The target was a PaaI family thioesterase from Methylobacterium: MDGADDGKIYGADIPFARLCGIEALEVVEGRTRLRLELGPQHGNNLGIAHGGILCTLLDIAMGTVARLTAGRPVVTLDMQTRFLSPGHGLLLAEGRVTRAGQSILFCDAEIRDEAGRVVATATGVFKPVGAAGGPGDKGPGDEGPGAEGSAGRG

The starting design was a 93-residue minibinder: SDEEREQLIIPRRFNLNLLQVAVDEAKEKIAKNPKLKDLFADALKEAEEALKEAREYLDKYDAGDDSVTDEEIKKKSKRLEKLYKRIMKLLKQ

Here is the predicted structure of the unmutated complex.
Amino acid sequence: MDGADDGKIYGADIPFARLCGIEALEVVEGRTRLRLELGPQHGNNLGIAHGGILCTLLDIAMGTVARLTAGRPVVTLDMQTRFLSPGHGLLLAEGRVTRAGQSILFCDAEIRDEAGRVVATATGVFKPVGAAGGPGDKGPGDEGPGAEGSAGRG
Amino acid sequence: SDEEREQLIIPRRFNLNLLQVAVDEAKEKIAKNPKLKDLFADALKEAEEALKEAREYLDKYDAGDDSVTDEEIKKKSKRLEKLYKRIMKLLKQ
């Protein structure tokens, strides 16, 4: 709430995050923190969180910390996810950079429920794109959520 | 070790860029409503100074300058975080 009172994710307007109901939380120790209150629209046919929403949450958490560490927009090159527990209720995601190279950043992320149980984890590789010095994600026709969250669109 | 220094520095770059995001948003809000300029004036001045200092320390750190201590980098980074929170609070008004 304190980190994204206008619906942005640390200054980035990510339409897909808004569609999913993903909200930014206050930063802790240089980590991106996100929340998602799961509703029926996020469920699979078993009534638990769909793997796709968990991947989306992890991708945005990693892409955002990569963007803020690099100081410019990023795209996802690679993401590997493990689904460890069913997701219910309020989910909390954290992303962090584990290594910042010259041309790519390595990140990891995890999702926990309110009880602290790990629901899912990911590792990812992110590539900075666009011009340095403008971290506020001004799309050029909107570089869009894909600049931070999907290599498939970049 | 180099790995330990990198793990110390990564969150400091994060905080620098996070504050820059807040500054940019405040300037955008002032551009849309110039009457807000006075509301942000002191916080923006402090943030711009802190950003300049932080970039200088990170540049020295990247160059291997031993005069830049880990404790001073942590202190400057904490100042960045406090300024970020201050500006975000003003943006909510």
């Amino acid at each position: 709430m304190d980190g994204a009172d206008d619906g942005k994710i640390y200054g980035a307007d990510i339409p897909f995050a808004r569609l999913c109901g993903i909200e930014a939380l206050e930063v802790v120790e240089g980590r991106t923190r996100l929340r998602l209150e799961l509703g029926p629209q996020h469920g699979n046919n078993l009534g638990i969180a769909h793997g796709g929403i968990l991947c989306t949450l992890l991708d945005i958490a990693m892409g955002t910390v990569a963007r803020l560490t690099a100081g410019r927009p990023v795209v996802t090159l690679d993401m590997q996810t493990r689904f460890l527990s069913p997701g219910h209720g309020l989910l909390l995601a954290e992303g962090r950079v584990t290594r910042a190279g010259q041309s790519i950043l390595f990140c990891d992320a995890e999702i926990r429920d309110e009880a602290g149980r790990v629901v899912a984890t990911a590792t990812g590789v992110f590539k900075p794109v666009g011009a340095a010095g403008g971290p506020g994600d001004k799309g050029p026709g909107d570089e869009g959520p894909g600049a931070e969250g999907s290599a498939g669109r970049g | 070790s180099d790995e330990e220094r990198e793990q110390l520095i990564i969150p400091r770059r994060f905080n620098l860029n996070l504050l820059q995001v807040a500054v940019d948003e405040a300037k955008e809000k002032i551009a849309k409503n110039p009457k807000l300029k006075d509301l942000f004036a002191d916080a923006l001045k402090e943030a711009e100074e802190a950003l300049k200092e932080a970039r200088e320390y990170l540049d020295k750190y990247d160059a291997g300058d031993d005069s830049v201590t880990d404790e001073e980098i942590k202190k400057k980074s904490k100042r960045l975080e406090k300024l970020y929170k201050r500006i975000m609070k003003l943006l909510k008004q």

The site combined a helical stretch of the target (Val65, Leu68, Thr69), a strand (Val97 to Ala100) and neighbouring loops. From the binder's first helix, Ile10 lay against target Val97 and Ala100, while Phe14 and Leu18 covered target Val27 and Leu68. Binder Glu6, Gln7 and Asn17 hydrogen-bonded to the target backbone, and binder Glu25 and Lys92 formed salt bridges with target Lys8 and Asp2, respectively.

All structures and binding effects described here were computed, not measured. Each mutant was compared with the parent sequence, the best design at that point, and all substitutions were in the binder.

## Mutant 1: Glu28Met

Glu28Met left predicted binding essentially unchanged, and the parent sequence was kept. Glutamate and methionine alike only grazed target Lys8, suggesting that this charge in the first helix contributed little.

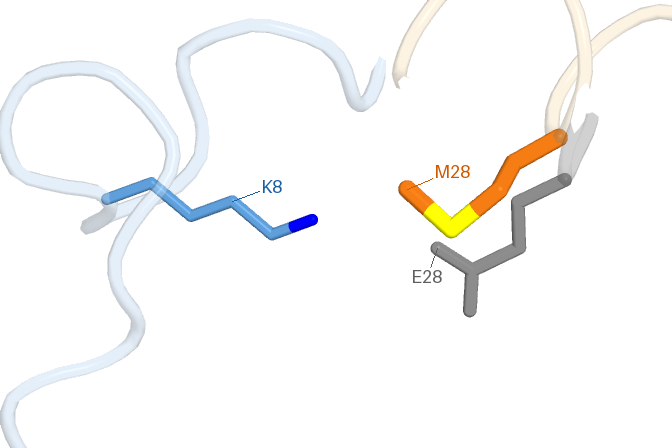
Glu28Met beside target Lys8, with the old side chain in gray, the new one in orange and target residues in blue. Each close-up shows one of several predicted models, with close polar atoms joined by dashes; some don't hold up in repeat predictions, and the text doesn't count them.

## Mutant 2: Leu18Glu and Glu28Arg

Together, Leu18Glu and Glu28Arg were predicted to impair binding severely and were discarded. The model could not place this mutant reliably. Leu18 had rested on target Val27 and Leu68, where a carboxylate would plausibly be costly to bury, although Glu28Arg may also have contributed.

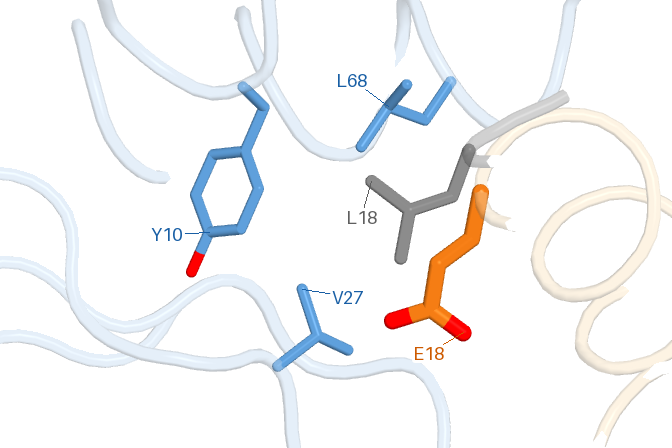
Leu18Glu with target Tyr10, Val27 and Leu68.

## Mutant 3: Phe14Glu and Lys92Ile

The mutant carrying Phe14Glu and Lys92Ile was far less likely to bind, by the model, and was dropped. No dependable binding arrangement emerged. The pair put a charge where phenylalanine had covered target Val27, Gly30, Thr32, Val65 and Leu68, and removed the third-helix lysine that paired with target Asp2. Either change could have been responsible.

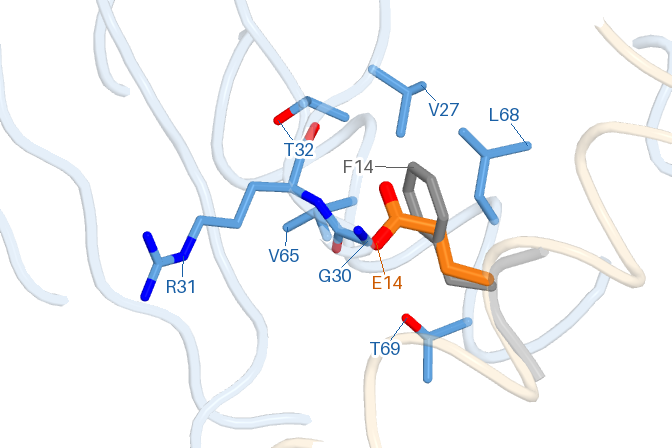
Phe14Glu laid onto the parent's pose, near target Val27, Gly30, Thr32, Val65 and Leu68.

## Mutant 4: Arg13Tyr

Arg13Tyr underperformed in silico and was not retained. Both side chains only brushed target Leu68 and Thr69, so the contacts did not explain the decline.

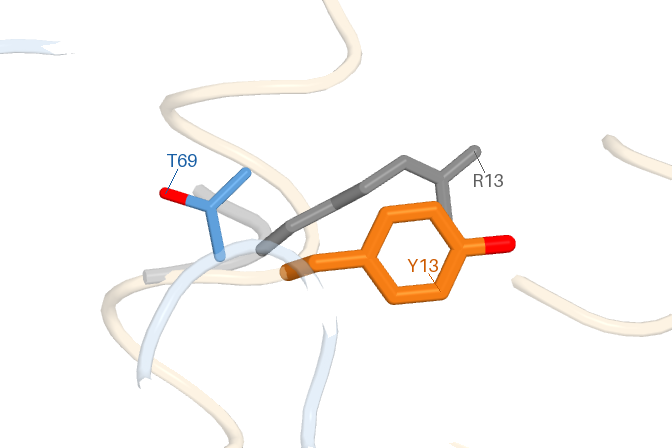
Arg13Tyr next to target Thr69.

## Mutant 5: Phe14Val and Glu81Ala

Combining Phe14Val with Glu81Ala was expected to enhance affinity greatly, and this mutant became the parent sequence. Valine kept the contacts with target Gly30 and Leu68, gave up Val27, Thr32 and Val65, and reached Thr69. Binder Ile10 now also met Thr69, and binder Glu6 formed a salt bridge with target Arg99.

A smaller hydrophobic residue may have let the helix settle more comfortably. Position 81, in the third helix, had no persistent target contact before or after, but alanine could have favored the helical fold. The two contributions were not separated.

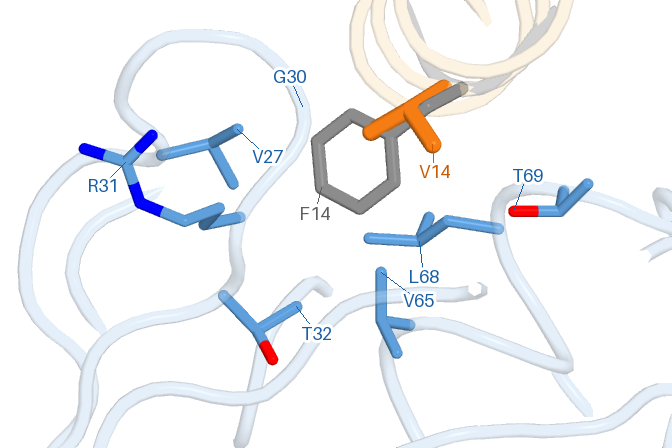
Phe14Val among target Val27, Gly30, Thr32, Val65, Leu68 and Thr69.

## Mutant 6: Ile10Tyr and Asn17Tyr

With Ile10Tyr and Asn17Tyr, the binder underperformed badly in silico, and neither substitution was kept. Its position on the target became uncertain. Ile10 had fitted against target Thr69 and Val97, while Asn17 had hydrogen-bonded to the backbone of target Leu68 and touched Gly71. A bulky ring may have crowded either location.

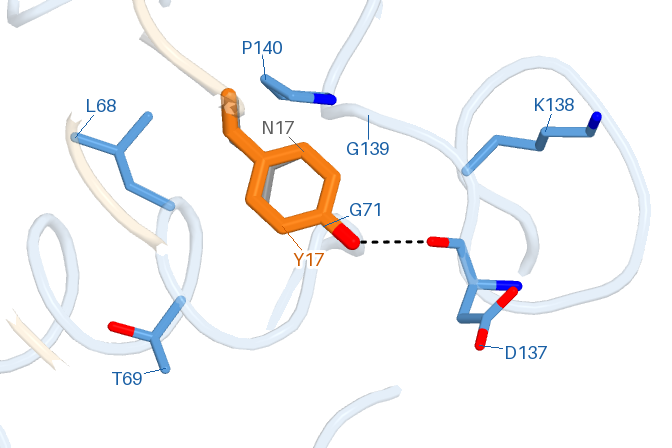
Asn17Tyr with target Leu68, Thr69, Gly71 and the Asp137 to Pro140 segment.

## Mutant 7: Asp24Asn and Glu28Ile

Asp24Asn with Glu28Ile performed about as well as the parent sequence in silico and did not replace it. Position 24 traded a glancing contact with target Asp137 for one with Pro135, and position 28 lost its faint contact with target Lys8. Target Thr69 was now met by binder Arg13 instead of Ile10. Both substituted positions appeared peripheral.

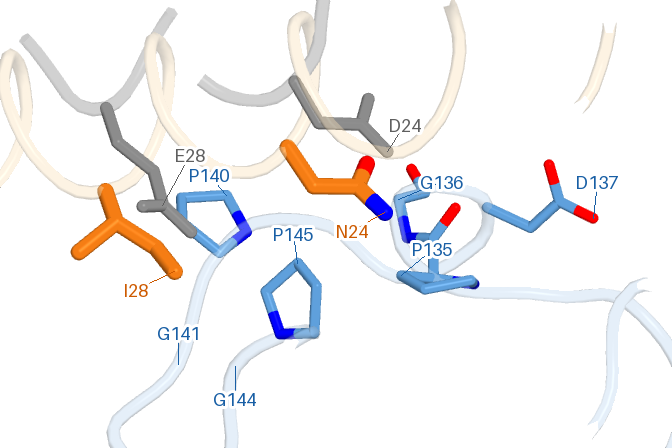
Asp24Asn and Glu28Ile with target residues including Pro135, Asp137 and Pro140.

## Mutant 8: Ile10Lys

Ile10Lys was expected to reduce affinity sharply and was rejected. No reliable complex was obtained. Isoleucine had sat against target Thr69 and Val97, and a long, charged side chain was probably a poor match for that largely nonpolar surface.

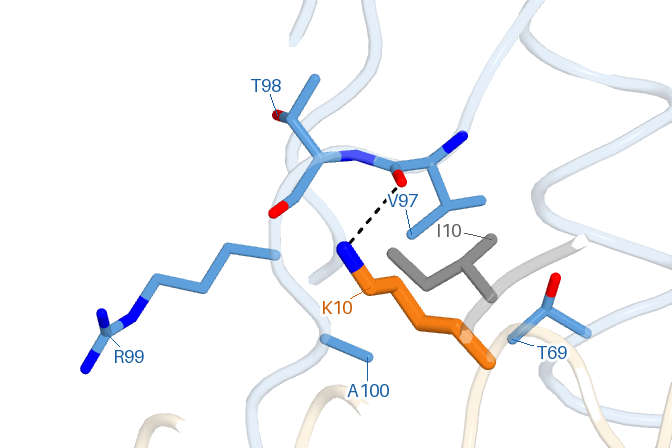
Ile10Lys beside target Thr69 and the Val97 to Ala100 strand.

## Mutant 9: Leu18Ala

Leu18Ala made binding much less likely, by the model, so leucine stayed. It had engaged target Tyr10, Val27 and Leu68, whereas alanine scarcely reached the latter two. The binder shifted, losing its salt bridges from Glu6 to target Arg99 and from Glu25 to target Lys8. Leucine therefore seemed to anchor the helix by filling a hydrophobic patch that a methyl group could not.

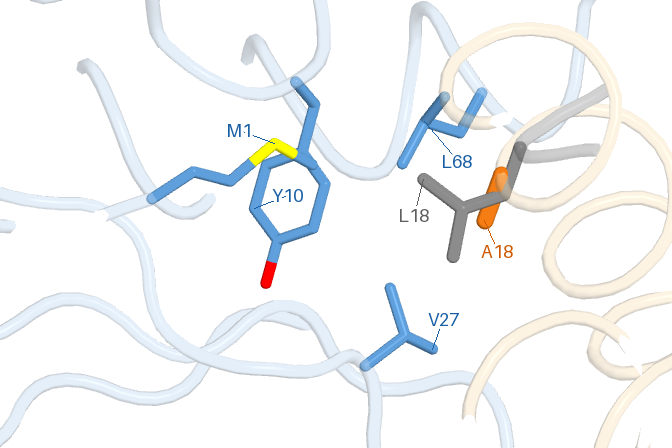
Leu18Ala with target Tyr10, Val27 and Leu68.

## Mutant 10: Glu6Arg

Glu6Arg had no clear effect on predicted binding and was not adopted. Glutamate had paired with target Arg99 and hydrogen-bonded to the backbone of Ala100. In a shifted pose, arginine bonded to the backbone of target Thr98, despite lying near the like charge of Arg99. The salt bridge thus appeared dispensable, perhaps because a backbone bond was still available.

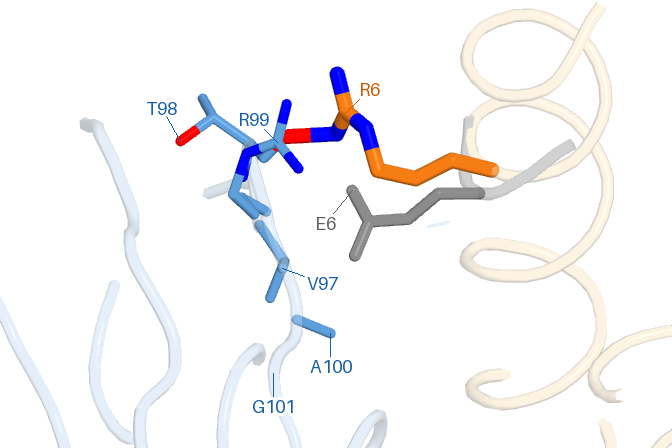
Glu6Arg along target Thr98, Arg99 and Ala100.

## Mutant 11: Leu18Phe and Leu91Arg

The pairing of Leu18Phe and Leu91Arg was predicted to impair binding greatly and was set aside. Phenylalanine met the same target residues as leucine: Tyr10, Val27 and Leu68. Position 91, in the third helix and previously without lasting target contact, gained a salt bridge to target Asp5 but approached the like charge of Lys8. That repulsion, a poorly fitting ring or a disturbed binder fold might each have contributed.

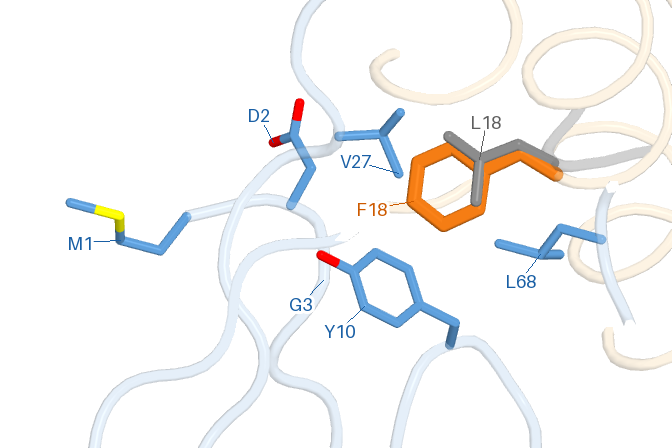
Leu18Phe against target Tyr10, Val27 and Leu68.

## Mutant 12: Ile10Met

Ile10Met fell far short of the parent sequence in silico and was discarded. Methionine kept target Val97 but lost Thr69, and binder Glu6 lost its bonds to target Arg99 and Ala100. Hydrophobicity alone seemed insufficient here, and the branched shape of isoleucine probably mattered.

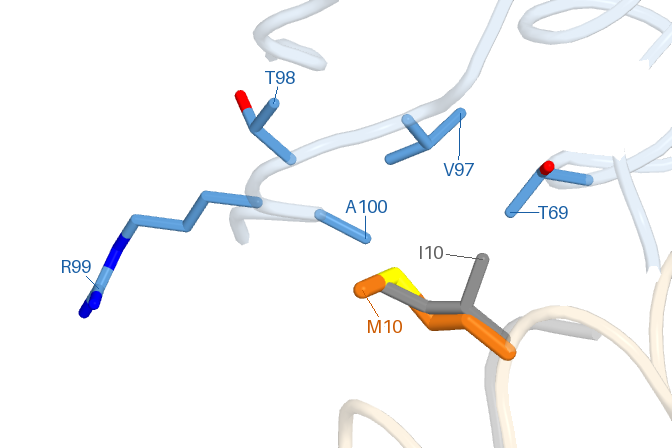
Ile10Met near target Thr69, Val97, Arg99 and Ala100.

## Mutant 13: Arg13Phe and Leu91Ala

Arg13Phe plus Leu91Ala was expected to reduce affinity substantially and was not carried forward. Where arginine had skimmed target Leu68 and Thr69, phenylalanine lay against Lys138, Gly139 and Pro140, in a glycine-rich and probably flexible tail that may offer little support. Neither residue at position 91 held a target contact, though shortening leucine could have weakened the binder's own packing.

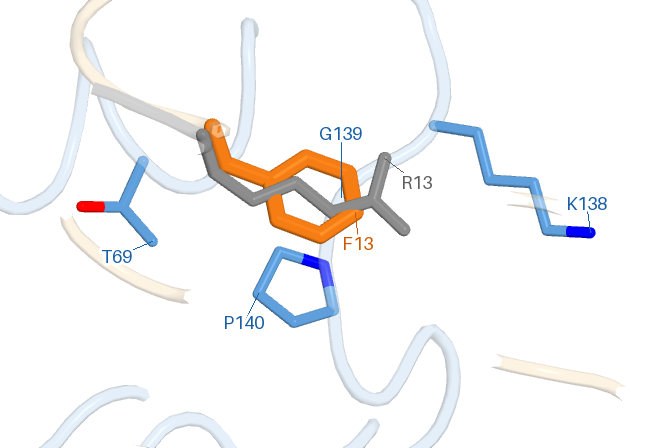
Arg13Phe with target Thr69, Lys138, Gly139 and Pro140.

## Mutant 14: Pro11Arg

Pro11Arg was predicted to improve binding and gave the next parent sequence. Proline had touched target Gly30, whereas arginine lay against Glu29. As the pose shifted, binder Gln7 gained a hydrogen bond to the backbone of target Val97 and binder Arg13 met target Thr69, although binder Glu25 lost its salt bridge with target Lys8. Removing proline may have regularized the first helix, and a positive charge plausibly suited the acidic loop.

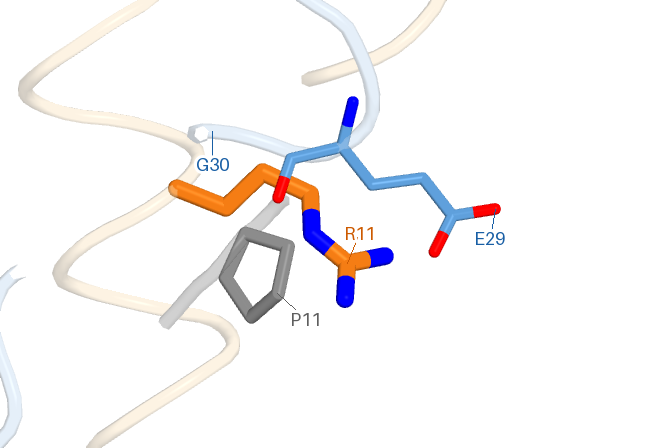
Pro11Arg beside target Glu29 and Gly30.

## Mutant 15: Leu18Trp and Glu25Thr

Introducing Leu18Trp and Glu25Thr left the binder far less likely to bind, by the model, and both were rejected. Tryptophan retained target Tyr10 and Val27 but lost Leu68, while threonine gave up the marginal contacts of Glu25 with target Lys8 and Gly11. The binder moved, breaking a salt bridge between its Lys85 and target Glu26. The indole may have been too large, although its effect was not isolated.

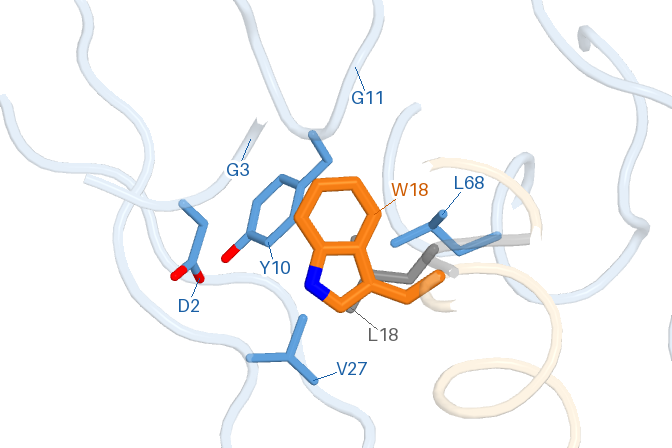
Leu18Trp with target Tyr10, Val27 and Leu68.

## Mutant 16: Ile10Val

Ile10Val was predicted to impair binding, so isoleucine remained. Valine preserved contact with target Thr69 and Val97 but no longer reached Ala100. It seemed to offer suitable branching with too little length.

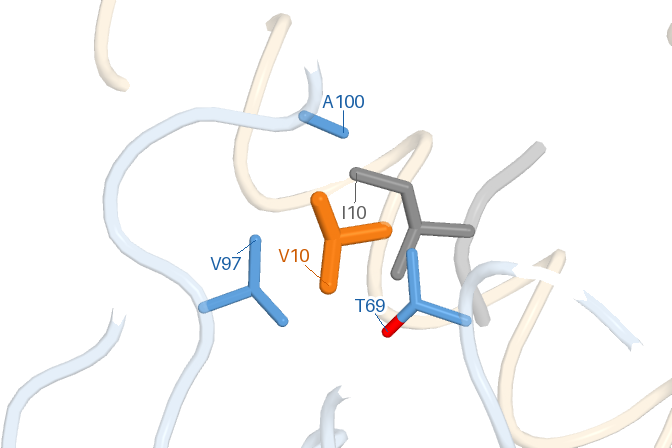
Ile10Val with target Thr69, Val97 and Ala100.

## The final design and its requirements

The best design was mutant 14, which carried Pro11Arg, Phe14Val and Glu81Ala. It far outperformed the starting design in silico, and its interface was predicted with confidence.

Its sequence was: SDEEREQLIIRRRVNLNLLQVAVDEAKEKIAKNPKLKDLFADALKEAEEALKEAREYLDKYDAGDDSVTDEEIKKKSKRLAKLYKRIMKLLKQ

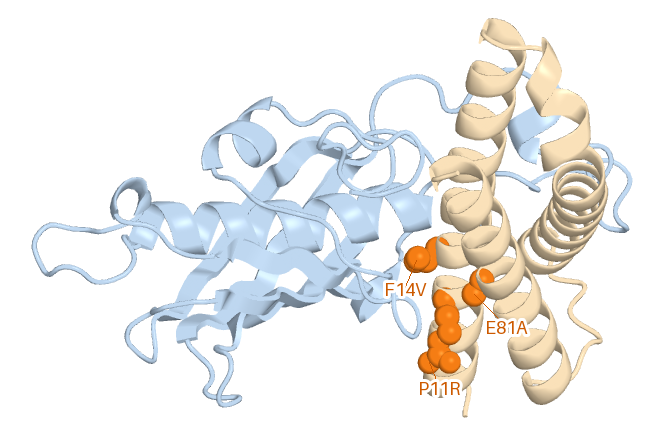
The final complex, with the target in pale blue, the binder in pale orange and side chains that differ from the start as orange spheres.

The predictions favored a closely fitted aliphatic stripe along the binder's first helix: isoleucine at position 10 against target Thr69, Val97 and Ala100; valine at 14 against Gly30, Leu68 and Thr69; and leucine at 18 against Tyr10, Val27 and Leu68. The evidence was firmest for Ile10 and Leu18, since Val14 was tested only alongside Ala81.

Around this stripe, the favored design had binder Gln7 and Asn17 hydrogen-bonding to the target backbone, arginine instead of proline at 11 beside target Glu29, and binder Lys85 and Lys92 near target Glu26 and Asp2. Binder positions 6, 24 and 28 tolerated the changes tried. The predictions argued against charge within the stripe, shorter side chains at 10 or 18, methionine at 10 and an aromatic ring at 13. Rings at 10, 17 and 18 also looked unfavorable, though each was seen only with a second substitution.